# Designing a minibinder against CheW

This site on the chemotaxis protein CheW from Negativicutes mixes nonpolar side chains with exposed backbone and charges of both signs. A binder has to cover the greasy surface without stranding the polar groups around it. All structures and outcomes here are computed, and statements about binding are a model's predictions rather than measurements.

Target sequence: MEGKMRDDLQVVVFYLGKEEYALPIMKVQEINKIEQLTKMPHTPDFMEGIIKLRGQIIPVIDMKKRFKMKVSAETENSRIVVVDFKGQIVGLMVDGVAEVVHLEHENIEAPPAVSKLDTQYVKGLGKKDGRLLVLLDIDGLFTGKEADDLKKANG

Starting binder sequence: NIKEFLIEVLFRILLGGEDGIEVVRELMKEYKVPISEIVLYNIVIQVRKLKANLEKELGFPEDEEEQKKFFRKFLEENKEKAVKELKKIVENQ

Modelled complex:
């Protein structure tokens, strides 16, 4: 067995409230400030609006609303993490970006089996420097209907 | 200066195996480059994605020295192009 560090995962770490979440770096396009967010009518509760990014209109999702967490006011540390969701560009509104790091395979655990919540979007739990990171599966983040609604917002 | 800073970021991440934001923060201080946190994150993101794409495209060897040889050759041939792309991040922020 010649297992190598090849199973390691590079992630962008961000905050939702005081908890830390992580996304695989290959799914992240860029990080932006929250500027010129435009509300759209008849959007799902989790969809905050749209932004125009280099001529492209992309939907912006409030991740705290998506996860049904306590919603707090936007701060100067709030960011939009622009991601690739199944080939389309989506903005994730988060409370801040903590860092970009790698997680070694041995520090990634399966999510607790006791979870009764919709966990199709949790890939695992990462441990880094005494911190616990909720590792997300971006492709599981939205259902088929939700994904269709996001495509309509991209135009 | 920005160009020298960006070249070193490319070398450290591609050749040195360094992958954290802390490396780029240290280089920012060393080269006295005043960039925002957003620019710093976006530079790191793009360099890490470049590394991952190179590994994927080349069917990457498991030997670390062979890895470094490929990345060194890439840098010899492409660093100016790579720096030009990274400079866009600095200029658009």
């Amino acid at each position: 067995m010649e297992g190598k560090m090849r199973d390691d995962l590079q992630v962008v770490v961000f905050y939702l409230g005081k908890e830390e979440y992580a996304l695989p770096i290959m799914k992240v396009q860029e990080i932006n400030k929250i500027e010129q967010l435009t509300k759209m009518p008849h959007t799902p509760d989790f969809m905050e609006g749209i932004i125009k990014l280099r001529g492209q209109i992309i939907p912006v999702i409030d991740m705290k609303k998506r996860f049904k967490m306590k919603v707090s006011a936007e701060t100067e540390n709030s960011r939009i993490v622009v991601v690739d969701f199944k080939g389309q560009i989506v903005g994730l509104m988060v409370d801040g970006v903590a860092e970009v790091v790698h997680l070694e395979h041995e520090n990634i655990e399966a999510p607790p089996a006791v979870s009764k919540l919709d966990t199709q979007y949790v890939k695992g739990l990462g441990k880094k420097d005494g911190r616990l990171l909720v590792l997300l599966d971006i492709d599981g983040l939205f259902t088929g209907k939700e994904a269709d609604d996001l495509k309509k917002a991209n135009g | 200066n920005i160009k020298e800073f960006l070249i070193e970021v490319l070398f450290r991440i591609l050749l040195g195996g360094e992958d954290g934001i802390e490396v780029v923060r240290e280089l920012m201080k060393e080269y006295k480059v005043p960039i925002s946190e957003i620019v710093l994150y976006n530079i790191v993101i793009q360099v890490r994605k470049l590394k991952a794409n190179l590994e994927k495209e080349l069917g990457f060897p498991e030997d670390e020295e062979e890895q470094k040889k490929f990345f060194r050759k890439f840098l010899e041939e492409n660093k100016e192009k790579a720096v030009k792309e990274l400079k866009k991040i600095v200029e658009n922020q």

The 93-residue binder docks mainly through helix 3. Its Y41, V44 and I45 cover a nonpolar patch formed by target V12, I25, I31, V97, A98 and V100, while its Y41, N42, Q46 and K49 hydrogen-bond to the target's backbone. Each variant is compared with the parent sequence, the best design up to that point.

## I38R + A52D

With I38R + A52D, the modelled interaction gets much weaker. In the parent sequence, binder I38 lies against target K33 and R79, and A52, further along helix 3, grazes target M26. The variant has no reliable pose. Arginine beside two positive residues and aspartate beside a methionine are both plausible liabilities. The parent sequence stays.

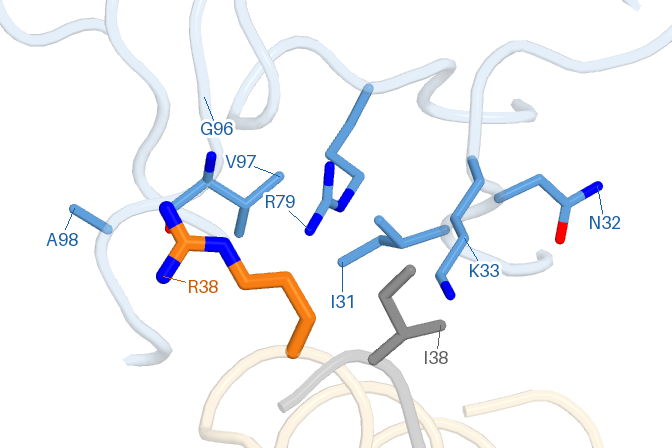
I38R near target K33 and R79, with the old side chain in gray, the new one in orange and target residues in blue. The close-ups each come from a single predicted structure, whose polar contacts are dashed; a bond that most other predictions lack is treated as absent in the text.

## I38Y + V44Q

The I38Y + V44Q variant is expected to be a far weaker binder. The model cannot place it with confidence, so only the old contacts offer clues. Tyrosine may crowd target K33 and R79, while glutamine puts a polar amide where binder V44 rests on target V100. Neither edit is kept.

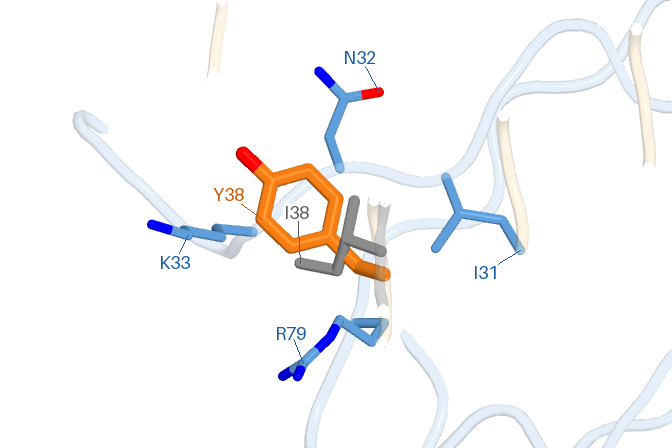
I38Y beside target I31, N32, K33 and R79.

## I21N + I45F

Combining I21N with I45F makes the modelled interaction much weaker. Binder I21, in helix 2, only brushes target V100, whereas I45 nestles among target V12, I25 and I31. No convincing pose emerges. A rigid ring may be too large for that space, although the asparagine could also contribute. Both edits are dropped.

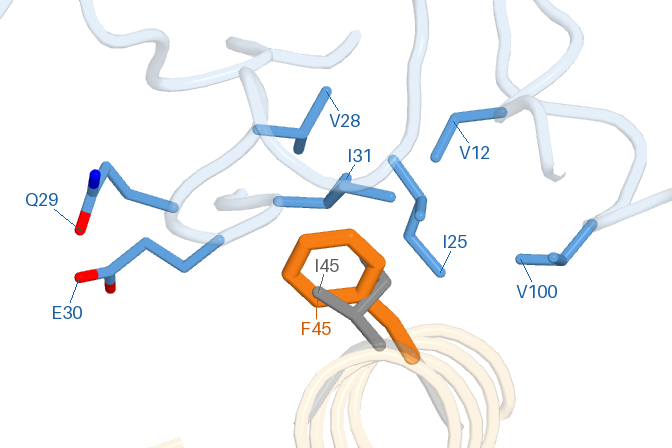
I45F among target V12, I25, I31 and V100.

## N42Y + E62D

N42Y + E62D is expected to be a weaker binder. Binder N42 originally rests on target E30 and hydrogen-bonds to the backbone of I31. The variant docks differently, with Y42 against target P112, T119 and V122, which suggests that the small amide helps fix the original pose. In a binder loop, E62 sits near the like charge of target E2, while D62 has no lasting contact. The parent sequence is retained.

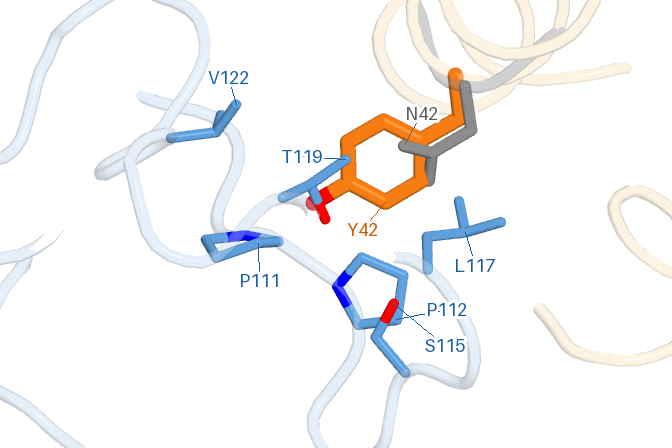
N42Y near target P112, T119 and V122, with the old binder overlaid on the new pose.

## I38K + N42H

The modelled interaction becomes far weaker with I38K + N42H. No dependable pose remains. Lysine would bring positive charge toward target K33 and R79, and histidine may not reproduce the bond from binder N42 to the backbone of target I31. Either could be responsible, and both are discarded.

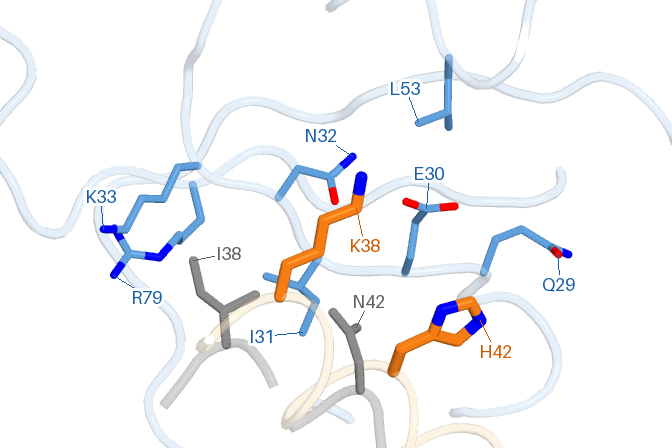
I38K + N42H beside target E30, I31, K33 and R79.

## Q46S + A52G

Q46S + A52G gives what is expected to be a weaker binder. Binder Q46 hydrogen-bonds to the backbone of target Q29, which the shorter serine does not reach. Glycine gives up the light touch on target M26 and may also loosen helix 3. The parent sequence is unchanged.

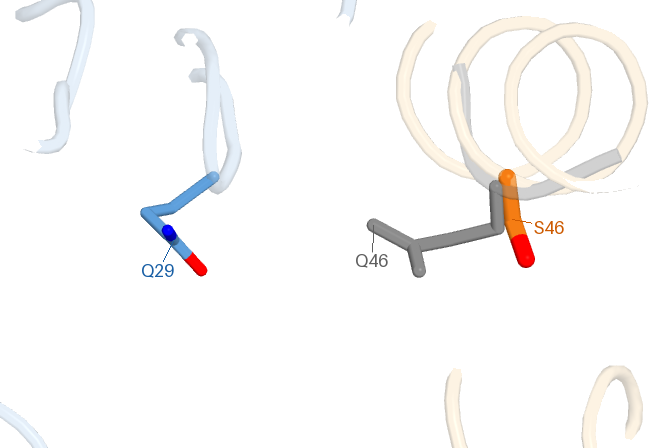
Q46S next to target Q29.

## D19E + A52S

With D19E + A52S, the modelled interaction is about the same. Binder D19, in a loop, hydrogen-bonds to target H102, while E19 finds no stable partner. S52 skims target M26 much as alanine does. The H102 bond therefore looks dispensable, but the edits are not carried forward.

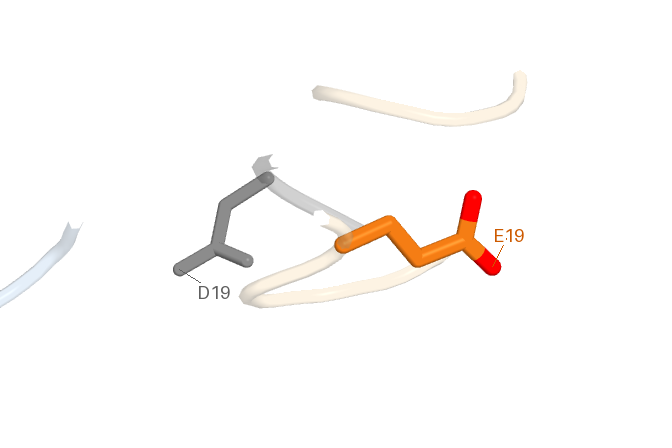
D19E, with the old binder overlaid on the new pose and no target residue near enough to draw.

## I38E

The I38E variant is expected to be a stronger binder. Glutamate keeps isoleucine's contacts with target K33 and R79, adds N32 and forms a salt bridge with R79. Elsewhere, binder I21 gains contact with target E99, and binder Q46 loses its bond to the backbone of target Q29.

This edit stands alone, so the gain belongs to it, most likely through charge complementarity. That reading fits the earlier arginine, tyrosine and lysine variants, though each carried a second edit. I38E enters the parent sequence.

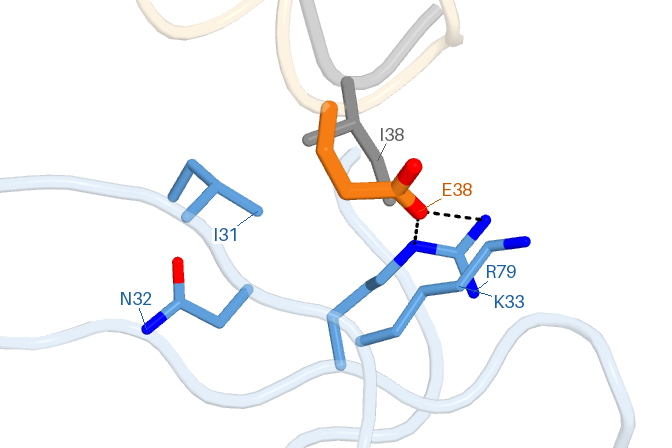
I38E beside target N32, K33 and R79.

## Y41F + R48Y

The modelled interaction gets stronger with Y41F + R48Y. In the current parent sequence, binder Y41 lies on target I31 and V97 and hydrogen-bonds to the V97 backbone. F41 gives up that bond and the I31 contact, spreading over V97, A98, E99 and V100. Binder Y48 trades arginine's hydrogen bond to target Q10 for packing against it, and keeps I25 and V100. Binder Q46 regains its backbone bond, while K49 leaves target I25.

Broad ring surfaces may serve this patch better than the lost hydrogen bonds, though the credit cannot be divided. Both edits are carried forward.

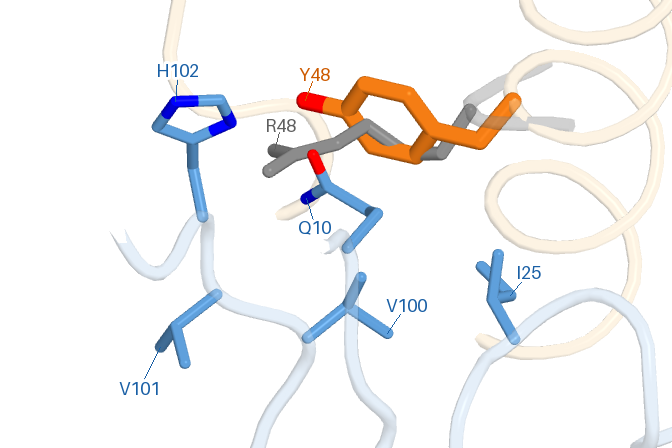
R48Y against target Q10, I25 and V100.

## E38K + I45L

E38K + I45L is expected to be a much weaker binder. Lysine loses the salt bridge and the packing on target K33 and R79, retaining only N32. Binder L45 keeps target I25 but shifts from V12 and I31 to V28 and E30. Binder K49 returns to I25, while I21, F41 and Q46 each lose contact with part of the target. Charge reversal and a poorer fit in the nonpolar patch could both contribute. The parent sequence keeps E38 and I45.

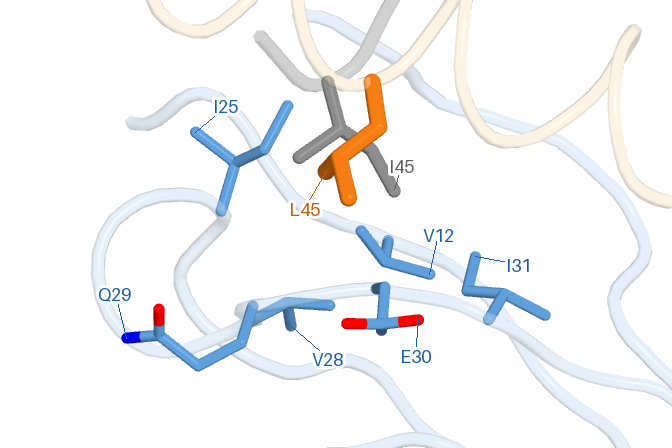
I45L among target V12, I25, V28, E30 and I31.

## D19E

On its own, D19E leaves the modelled interaction essentially unchanged. Binder D19 now sits near the like charge of target E99, and E19 has no persistent contact. Binder I21 also slips off target V100. Neither acid appears to contribute much here, and D19 stays.

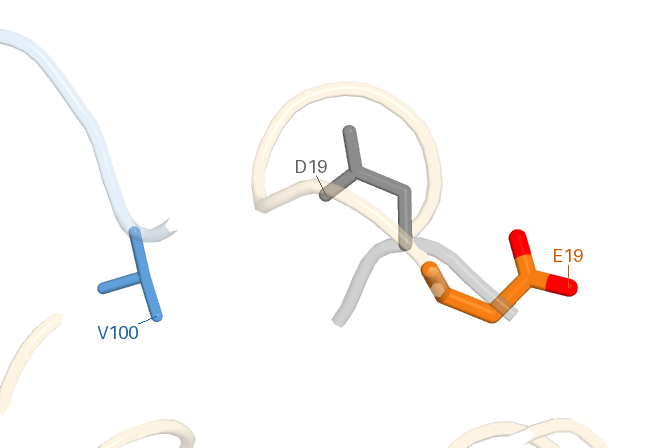
D19E near target V100.

## I21T + A52Y

The I21T + A52Y variant is expected to be a stronger binder. Where binder I21 rests on target V100, T21 hydrogen-bonds to that residue's backbone and lies against E99. Y52 turns alanine's glancing touch on target M26 into real packing, a pairing that suits aromatic rings and methionine.

Nearby, binder I45 moves from target I25 to V100, Y48 adds V101, and K49 picks up I25. The bond from binder Q46 disappears again, so it seems optional. Either edit may drive the gain, and both join the parent sequence.

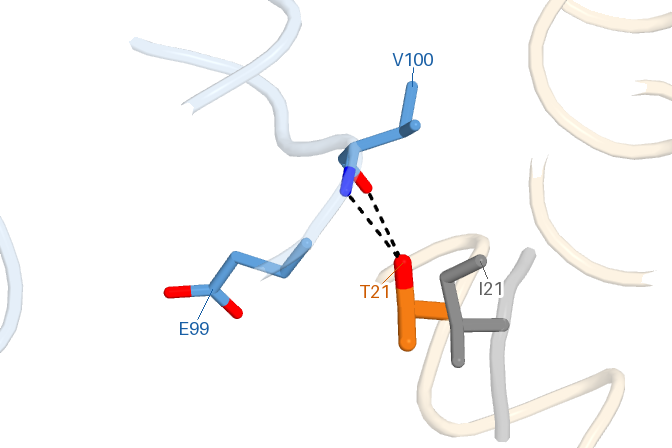
I21T beside target E99 and V100.

## E85S

E85S is expected to bind about as well as the parent sequence. This position in binder helix 4 has no stable target contact with either side chain. The edit is not kept.

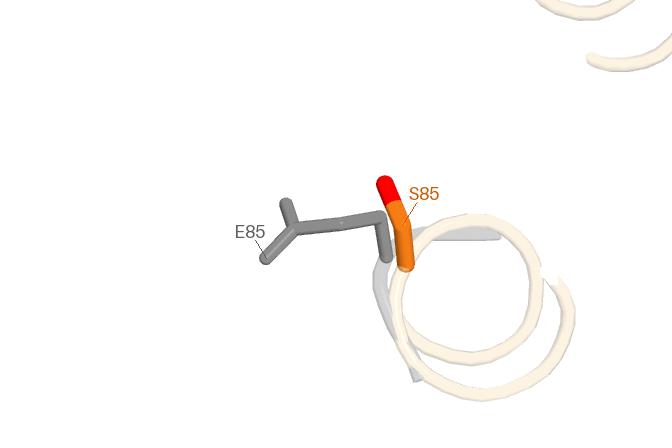
E85S, with no target residue close enough to draw.

## D19E + L86V

With D19E + L86V, the modelled interaction gets weaker. Binder D19 grazes target V101, whereas E19 forms a salt bridge with target K128. Position 86, in binder helix 4, has no consistent target contact before or after. Binder N42 gains packing on target I31, and I45 returns to I25, but F41 and I45 lose V100, and Y48 loses V101.

D19E makes little difference in earlier backgrounds, so L86V may be disturbing the binder's own packing, though the contacts do not establish this. Both edits are dropped.

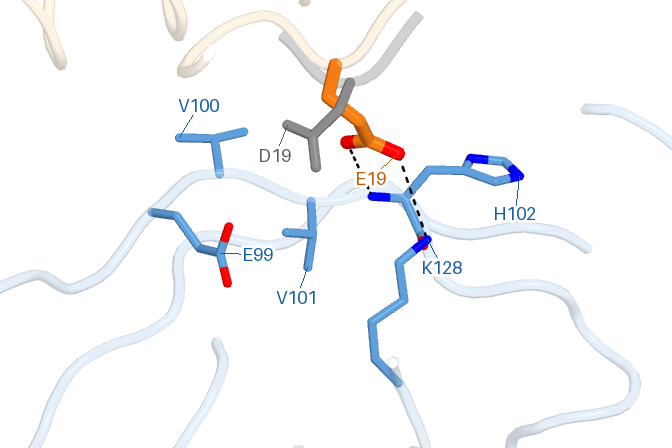
D19E near target V101, H102 and K128.

## Q67R

Q67R leaves the modelled interaction much as it is. Binder Q67, in helix 4, makes only fleeting contact with target M5, and arginine finds no lasting partner. The parent sequence stands.

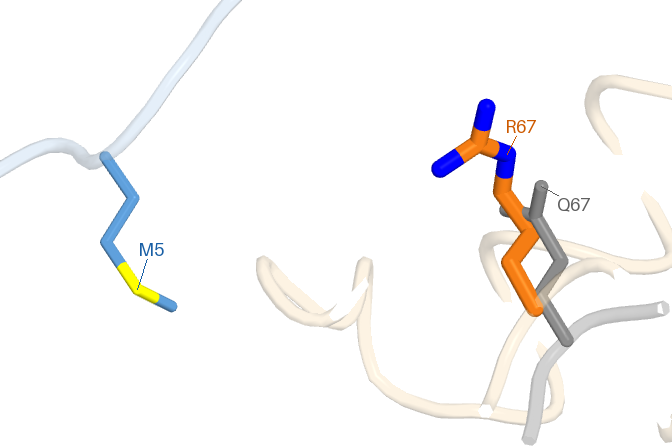
Q67R near target M5.

## The resulting design

The best design carries I21T + I38E + Y41F + R48Y + A52Y. It is expected to be a far stronger binder than the starting sequence, and its interface is modelled with confidence.

Final binder sequence: NIKEFLIEVLFRILLGGEDGTEVVRELMKEYKVPISEEVLFNIVIQVYKLKYNLEKELGFPEDEEEQKKFFRKFLEENKEKAVKELKKIVENQ

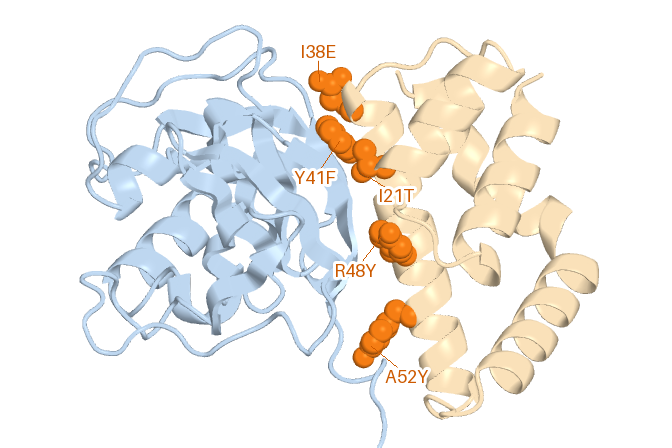
The final complex, with the target in pale blue, the binder in pale orange and side chains that differ from the start as orange spheres.

## What this target wants

The predictions favor a helix that lays nonpolar side chains across the target's strands. Binder F41 covers target I31 and V97 through V100, V44 rests on V100, and I45 fits among V12, I31 and V100. Aromatic rings extend this surface, with binder Y48 on target Q10, I25, V100 and V101, and Y52 on M26. Binder F60 adds packing on target R6.

Around that center, the predictions favor negative charge facing target R79, supplied by binder E37 and E38. They also favor partners for exposed backbone: binder T21 for target V100, N42 for I31 and K49 for V28.

Positive charge at binder position 38 is the clearest thing to avoid. Rings at 38 or 42, glutamine at 44, phenylalanine or leucine at 45, aspartate or glycine at 52 and valine at 86 also warrant caution, although each appears only alongside another edit. The single edits at binder positions 19, 67 and 85 offer no predicted gain.